Scientist: The target is a bacterial glyoxalase/fosfomycin resistance/dioxygenase domain-containing protein: MTSQLNPYLNFAGNTREAMGFYHRVFGGEFALTTFAKFGTTDPAIADQIMHGRLRTPTGHVLMASDLPPGTEIRRGNANTVCLSGDDADELRRWWAQLAEGGVVHVPLERQMWGDEFGQCEDRFGTPWMVNIAQQPA

The starting nanobody, numbered sequentially along its chain, is: QLQLVESGGGLVQAGGSMRLSCAASGTLENYIFGWHRQAPGKQRELVAKILERFTDYDDSVKGRFTISRDNTKNTVYLQMNSLKVEDTAVYYCAAELEFDPKKVYWGQGTQVTVSS

Predicted structure:
């Protein structure tokens, strides 16, 4: 195994729910490890997620964890997880599921550069964009 | 599937140090790696485990033992310092895959003997 680049998401106590949601959207292999698994007995955090992994059917890996209680989450507007490719049916399906219950900033529509593009925040606050490659001429 | 081979055991005087190695036949990604030990007449017990950057230790070894990994060599280590006679045991490397289904792979073990 060489080095990898993975999106690593942080949540304020609801990583279990968020990763379960991403597993329903993307499918694949899914594992959650609690702080209790690694020796924590503090009931405030024992069941929180120390590390979560989702390996999609295509082999991409999304990771997540719960931040310590009292940690302020500042997501900002400078980073976004991008889903792109030419499988329009799959990308539209992912968009619909991710956008449900969230906030749509740019509706998924054809843009001036020819591709279909959308941008949203899902119900857990994670920023997504979807770009669907234009049909060939 | 995954094969684990321990090395580095032997005889050491109390207060000394020793490093155990566990060479894996494949990538360390996705596995919880653990060192376990079994002293004569006792049940096998977890000593230390590592997942990514996260580590956990049995109370009896905290501050004295350090688990680490080297992904370029597919090797997990147990650095044992300030060894005590009660650390005498067969030490086993284990790898746990938490996915479908949960599986645990074991090495053959390496003897560590601490003399006073």
């Amino acid at each position: 195994m060489t080095s990898q680049l993975n999106p690593y998401l942080n949540f304020a106590g609801n990583t279990r729910e968020a990763m379960g949601f991403y597993h329903r959207v993307f499918g694949g292999e899914f594992a959650l490890t609690t702080f209790a698994k690694f020796g924590t007995t503090d009931p405030a955090i024992a069941d929180q997620i120390m590390h979560g992994r989702l390996r999609t059917p295509t082999g991409h890996v999304l990771m997540a964890s719960d931040l310590p209680p009292g940690t302020e989450i500042r997501r900002g507007n400078a980073n976004t997880v991008c889903l792109s490719g030419d499988d329009a049916d799959e990308l539209r399906r992912w968009w619909a599921q991710l956008a449900e219950g969230g906030v749509v900033h740019v509706p998924l529509e054809r843009q001036m550069w020819g591709d279909e593009f959308g941008q949203c925040e899902d119900r857990f606050g994670t920023p997504w964009m979807v770009n669907i490659a234009q049909q060939p001429a | 599937q995954l094969q684990l081979v321990e090395s580095g055991g032997g005889l050491v005087q109390a207060g000394g140090s020793m490093r155990l190695s566990c060479a894996a036949s494949g990538t360390l990604e996705n596995y919880i790696f653990g060192w376990h030990r079994q002293a004569p007449g006792k049940q096998r017990e977890l000593v230390a485990k590592i997942l990514e950057r996260f580590t956990d230790y049995d109370d009896s070894v905290k501050g004295r033992f350090t688990i680490s990994r080297d992904n370029t060599k597919n090797t997990v280590y147990l650095q044992m310092n300030s060894l005590k006679v009660e650390d005498t045991a067969v030490y086993y490397c284990a790898a746990e895959l938490e996915f479908d289904p949960k599986k645990v792979y074991w090495g053959q073990g390496t003897q560590v003997t601490v003399s006073s």

Colleague: Every structure and every shift in binding here comes from prediction, not measurement.

Scientist: True or false: Y31R, in CDR1, would cost the nanobody some of its binding.

Colleague: True, binding is predicted to fall. Binder Y31 has no consistent contact with the target, and the arginine mutant cannot be placed reliably, so the contacts leave this loss unexplained. The starting design remains our reference, the best so far, on which each new mutant is built.

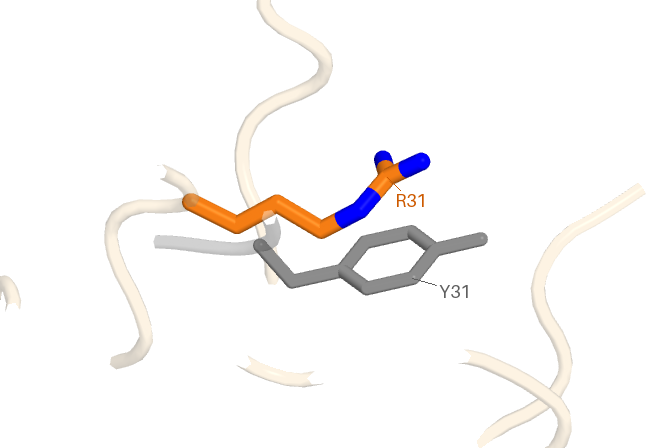
Y31R is shown with no target residue near enough to draw; in close-ups, the old side chain is gray, the new one orange and target residues blue. Here and below, any dashes link polar atoms that lie close in one sampled model; the description keeps to bonds found in a majority of the models.

Scientist: Is binding lost with E98H, in CDR3?

Colleague: Yes, predicted binding declines. Binder E98 forms a salt bridge with target K37. The mutant's position on the target is uncertain, but histidine has no negative charge to offer that lysine, which is a likely cause. E98 stays.

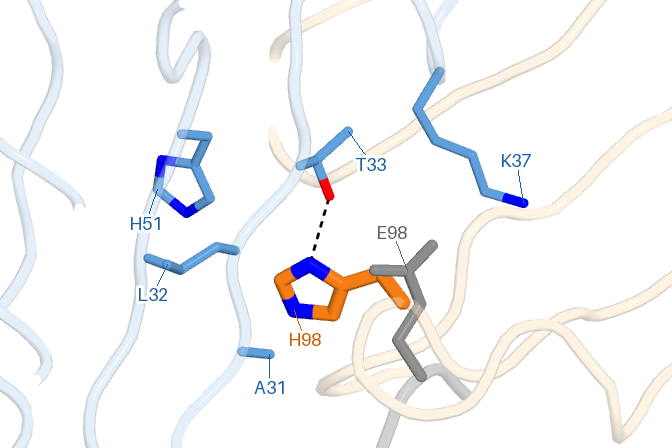
E98H is shown with target A31, L32, T33, K37 and H51.

Scientist: Suppose I say T55M, in CDR2, would impair recognition of the target. True?

Colleague: Not true; modelled recognition stays about level. Threonine only grazes target F38, and so does methionine, so the longer side chain seems to add nothing useful. The reference keeps T55.

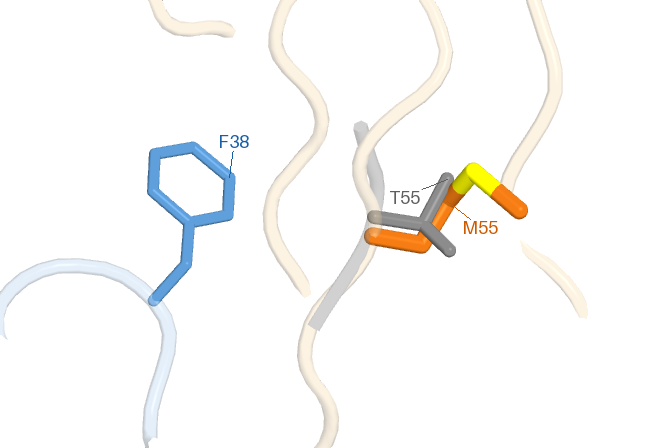
T55M is shown beside target F38.

Scientist: True or false: I32V, in CDR1, would give up some binding.

Colleague: True, the prediction is for weaker binding. Binder I32 rests against target K37 and F38. Valine is also branched and hydrophobic, but one carbon smaller. No dependable arrangement emerges for this mutant, so I can only infer that it fills the space less well. I32 stays.

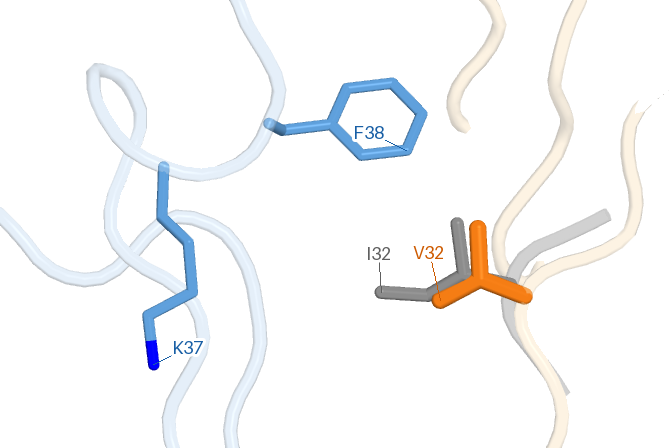
I32V is shown with target K37 and F38.

Scientist: Is binding lost with D56H, in CDR2?

Colleague: No, it is predicted to improve. Aspartate lies against target F38. Histidine keeps that contact, extends to target G39 and hydrogen-bonds to the backbone of F38. Elsewhere, binder E98 gains a salt bridge with target R53, and binder K102 no longer sits near the like charge of target K37. A largely neutral ring plausibly suits this aromatic patch better than a carboxylate does. The D56H mutant becomes the reference.

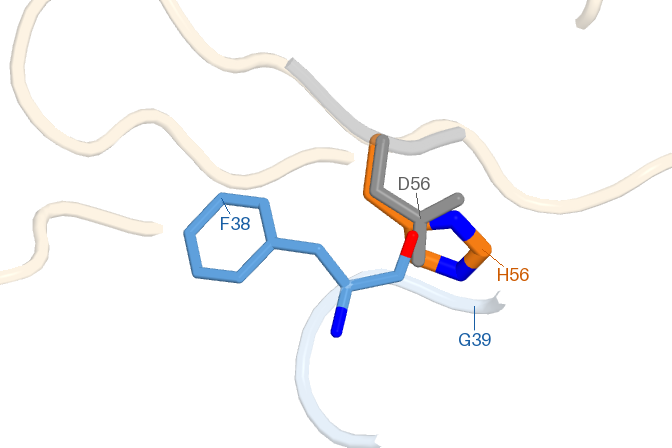
D56H is shown with target F38 and G39.

Scientist: At the same position, H56I would impair recognition. True?

Colleague: True, computed recognition suffers. Isoleucine cannot make histidine's side-chain hydrogen bond to the target F38 backbone, and its branched shape may fit over F38 and G39 less well than a flat ring. With the mutant's placement in doubt, this comparison cannot separate those ideas. H56 stays.

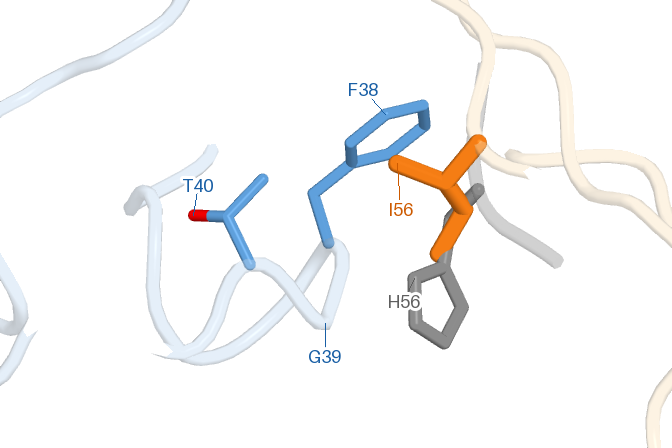
H56I is shown with target F38, G39 and T40.

Scientist: True or false: F54L, in CDR2, would cost some binding.

Colleague: True, and the predicted loss is large. Binder F54 nestles against target F38, M50 and H51, whose rings and sulfur-containing side chain make good partners for an aromatic group. The leucine mutant yields no trustworthy complex. Leucine is still hydrophobic, so the size and flat face of phenylalanine probably matter. F54 is kept.

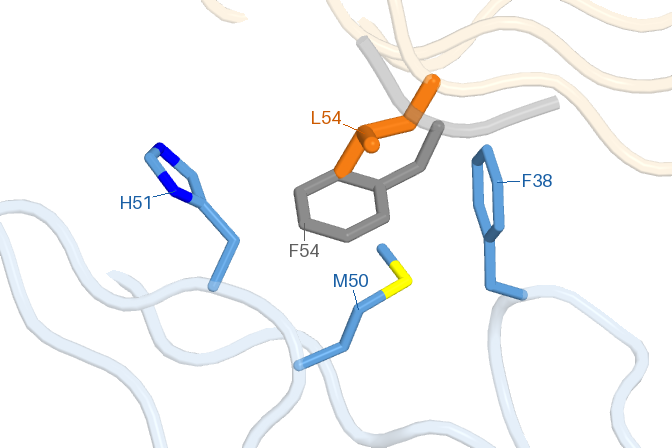
F54L is shown with target F38, M50 and H51.

Scientist: Is binding lost with I32D, back in CDR1?

Colleague: Yes, modelled binding drops sharply. In the current reference, binder I32 leans on target F38, while the aspartate mutant has no well-defined placement. Putting a charge against a phenyl ring probably sacrifices both hydration and packing. Together with valine, this suggests a need for enough nonpolar bulk, and I32 remains.

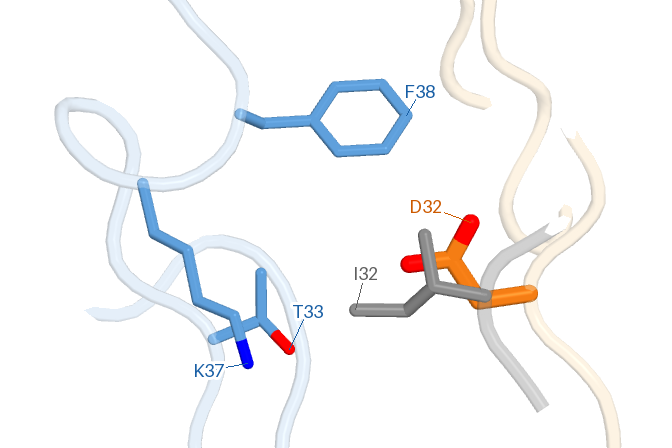
I32D is shown with target T33, K37 and F38.

Scientist: Here is a claim: T55Q, in CDR2, would impair recognition. True?

Colleague: True, recognition is expected to weaken. Glutamine merely brushes target F38, as threonine does, so the contacts do not explain why it fares worse when methionine is tolerated. The reference is unchanged.

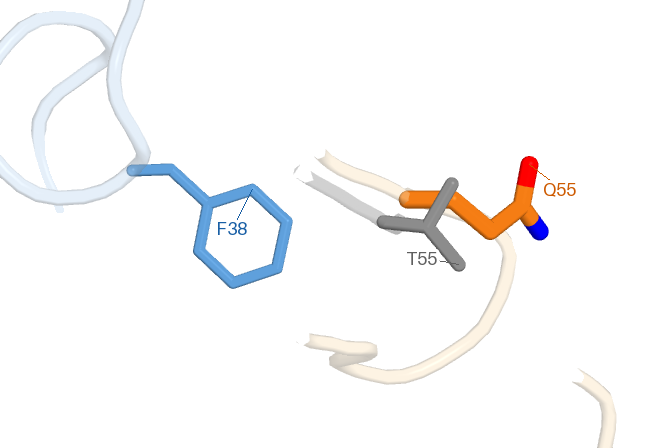
T55Q is shown beside target F38.

Scientist: True or false: K49Q, in CDR2, would cost the nanobody some binding.

Colleague: False; it gains binding in the prediction. Lysine and glutamine both hydrogen-bond to the backbone of target K37 and sit against target F38, so the contacts alone show no reason. My inference is that glutamine does the same job without bringing a positive charge toward the target's lysine. Q49 joins H56 in the reference.

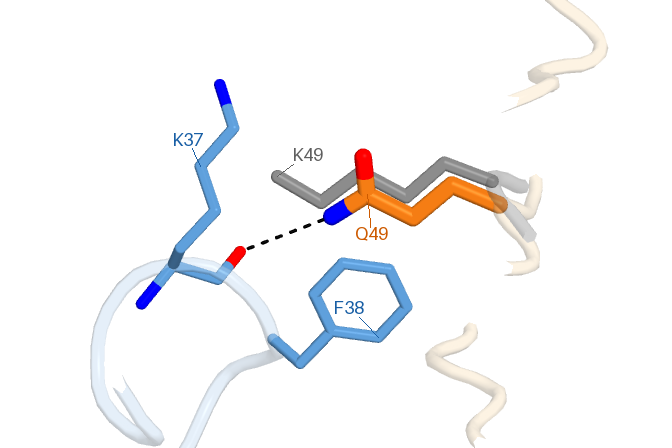
K49Q is shown with target K37 and F38.

Scientist: Is binding lost with N30A, in CDR1?

Colleague: No, there is a large predicted gain. In the reference, binder N30 hydrogen-bonds to target R55. Alanine gives that up and tucks against target R53, while binder F99 gains contact with target R55. Arginines offer packing surface as well as charge, and a small methyl group may let the binder's loops settle against them more comfortably. A30 is carried forward with Q49 and H56.

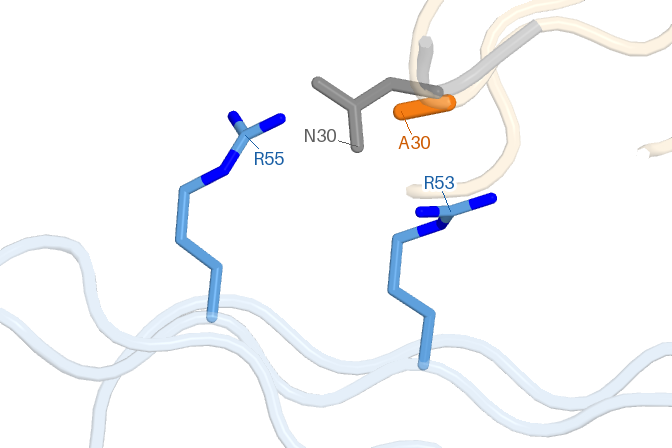
N30A is shown with target R53 and R55.

Scientist: Suppose I say Q49S, in CDR2, would impair recognition. True?

Colleague: True, computed recognition is much poorer. Serine still touches target F38, but glutamine's hydrogen bond to the target K37 backbone is gone, and binder E98 loses its packing against target R53. Lysine and glutamine both reach that backbone, so serine is probably too short despite being polar. Q49 stays.

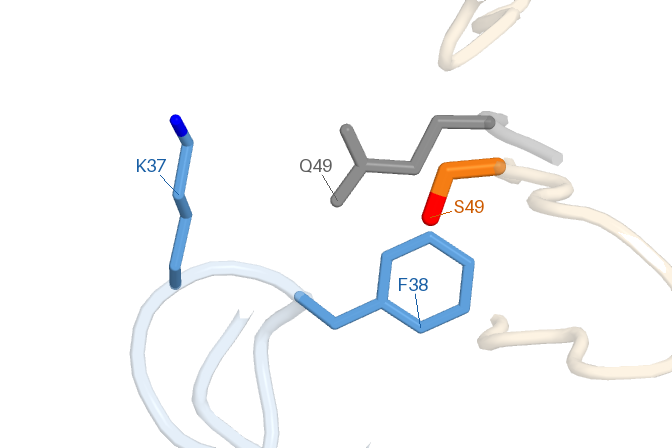
Q49S is shown with target K37 and F38.

Scientist: True or false: F54L would cost binding in the present reference, with A30 and Q49 in place.

Colleague: True, predicted binding again falls steeply. Phenylalanine still lies against target F38, M50 and H51, and with leucine the binding geometry is again unresolved. The gains elsewhere apparently cannot make up for the missing ring, so F54 remains.

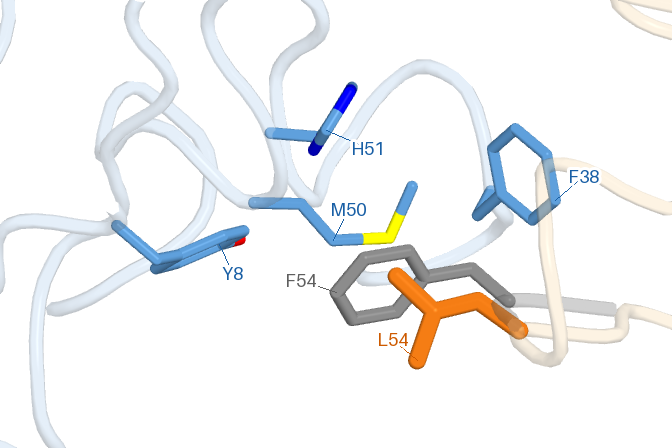
F54L is shown with target Y8, F38, M50 and H51.

Scientist: Is binding lost with H56F, in CDR2?

Colleague: No, it is roughly preserved in the model. Phenylalanine covers target F38 and G39 as histidine does, without the backbone hydrogen bond. Since aspartate and isoleucine both fall short of histidine, a flat ring looks like the useful feature, and the hydrogen bond seems replaceable. With no clear gain, the reference keeps H56.

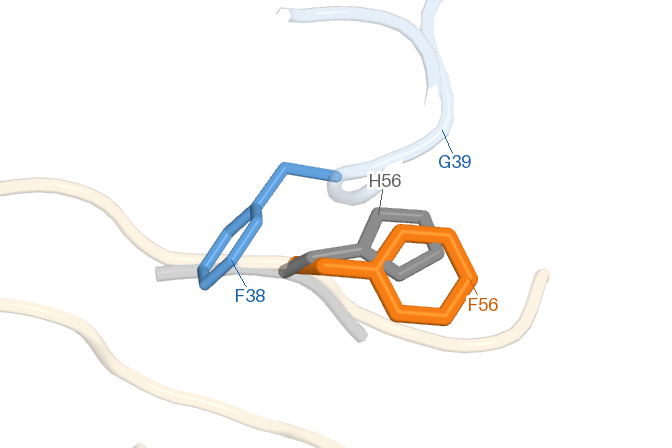
H56F is shown with target F38 and G39.

Scientist: In the same loop, E52N would impair recognition. True?

Colleague: True, and the expected loss is large. Binder E52 rests on target H51 and, in this reference, forms a salt bridge with target R53. Asparagine keeps the H51 contact but loses the bridge, and binder A30 loses its contact with that same arginine. The glutamate may therefore both attract the arginine and hold it where CDR1 can meet it. E52 stays.

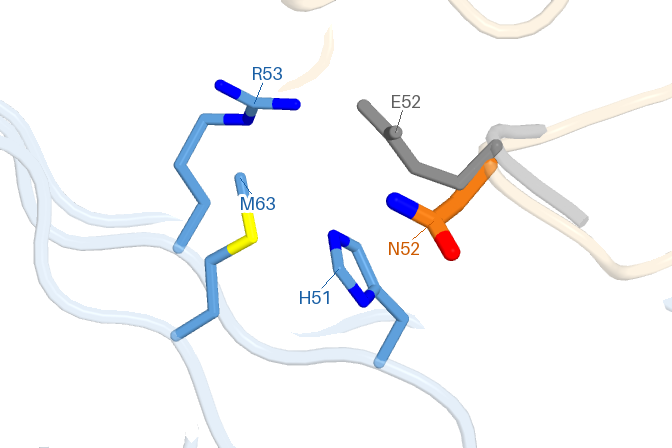
E52N is shown with target H51, R53 and M63.

Scientist: Which design ranks best overall?

Colleague: The N30A/K49Q/D56H mutant, which has a confidently modelled interface and is predicted to bind far better than the start. Its sequence is: QLQLVESGGGLVQAGGSMRLSCAASGTLEAYIFGWHRQAPGKQRELVAQILERFTHYDDSVKGRFTISRDNTKNTVYLQMNSLKVEDTAVYYCAAELEFDPKKVYWGQGTQVTVSS

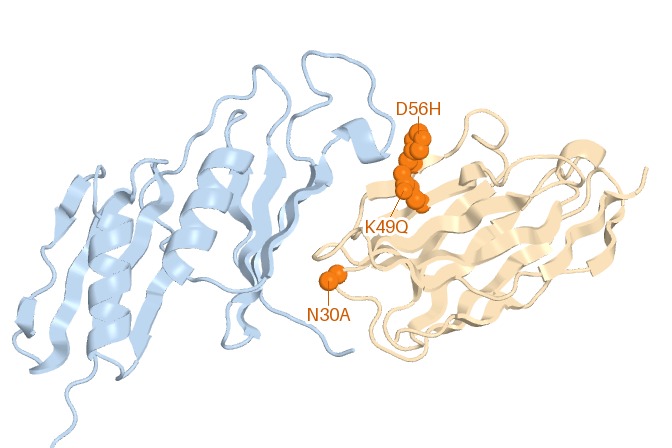
The whole complex is shown with the target pale blue, the binder pale orange and the N30A/K49Q/D56H side chains as orange spheres.

Scientist: So what does this target want from a binder?

Colleague: The predictions favor close packing around target F38. On the binder, that means isoleucine at 32, phenylalanine at 54 and a ring, histidine or phenylalanine, at 56. At 49 they favor glutamine, neutral and long enough to hydrogen-bond to the target K37 backbone. Binder L51 also lies in this patch, though no substitution tests it.

They also favor acidic partners for the target's basic residues. Binder E52 and E98 pair with target R53 in the best design, and replacing either acid lowers predicted binding. Binder E96 pairs with target K37 and binder E29 with target R55, although their importance is untested. Beside the target's arginines, a small alanine at binder position 30 is preferred to asparagine, with binder F99 packing alongside.

The predictions argue against shrinking the hydrophobic side chains at binder positions 32 and 54, putting aspartate at 32 or 56, using isoleucine at 56, shortening 49 to serine, or removing the charge at 52 or 98. At 55, neither alternative improves on threonine, and glutamine is worse despite hardly meeting the target.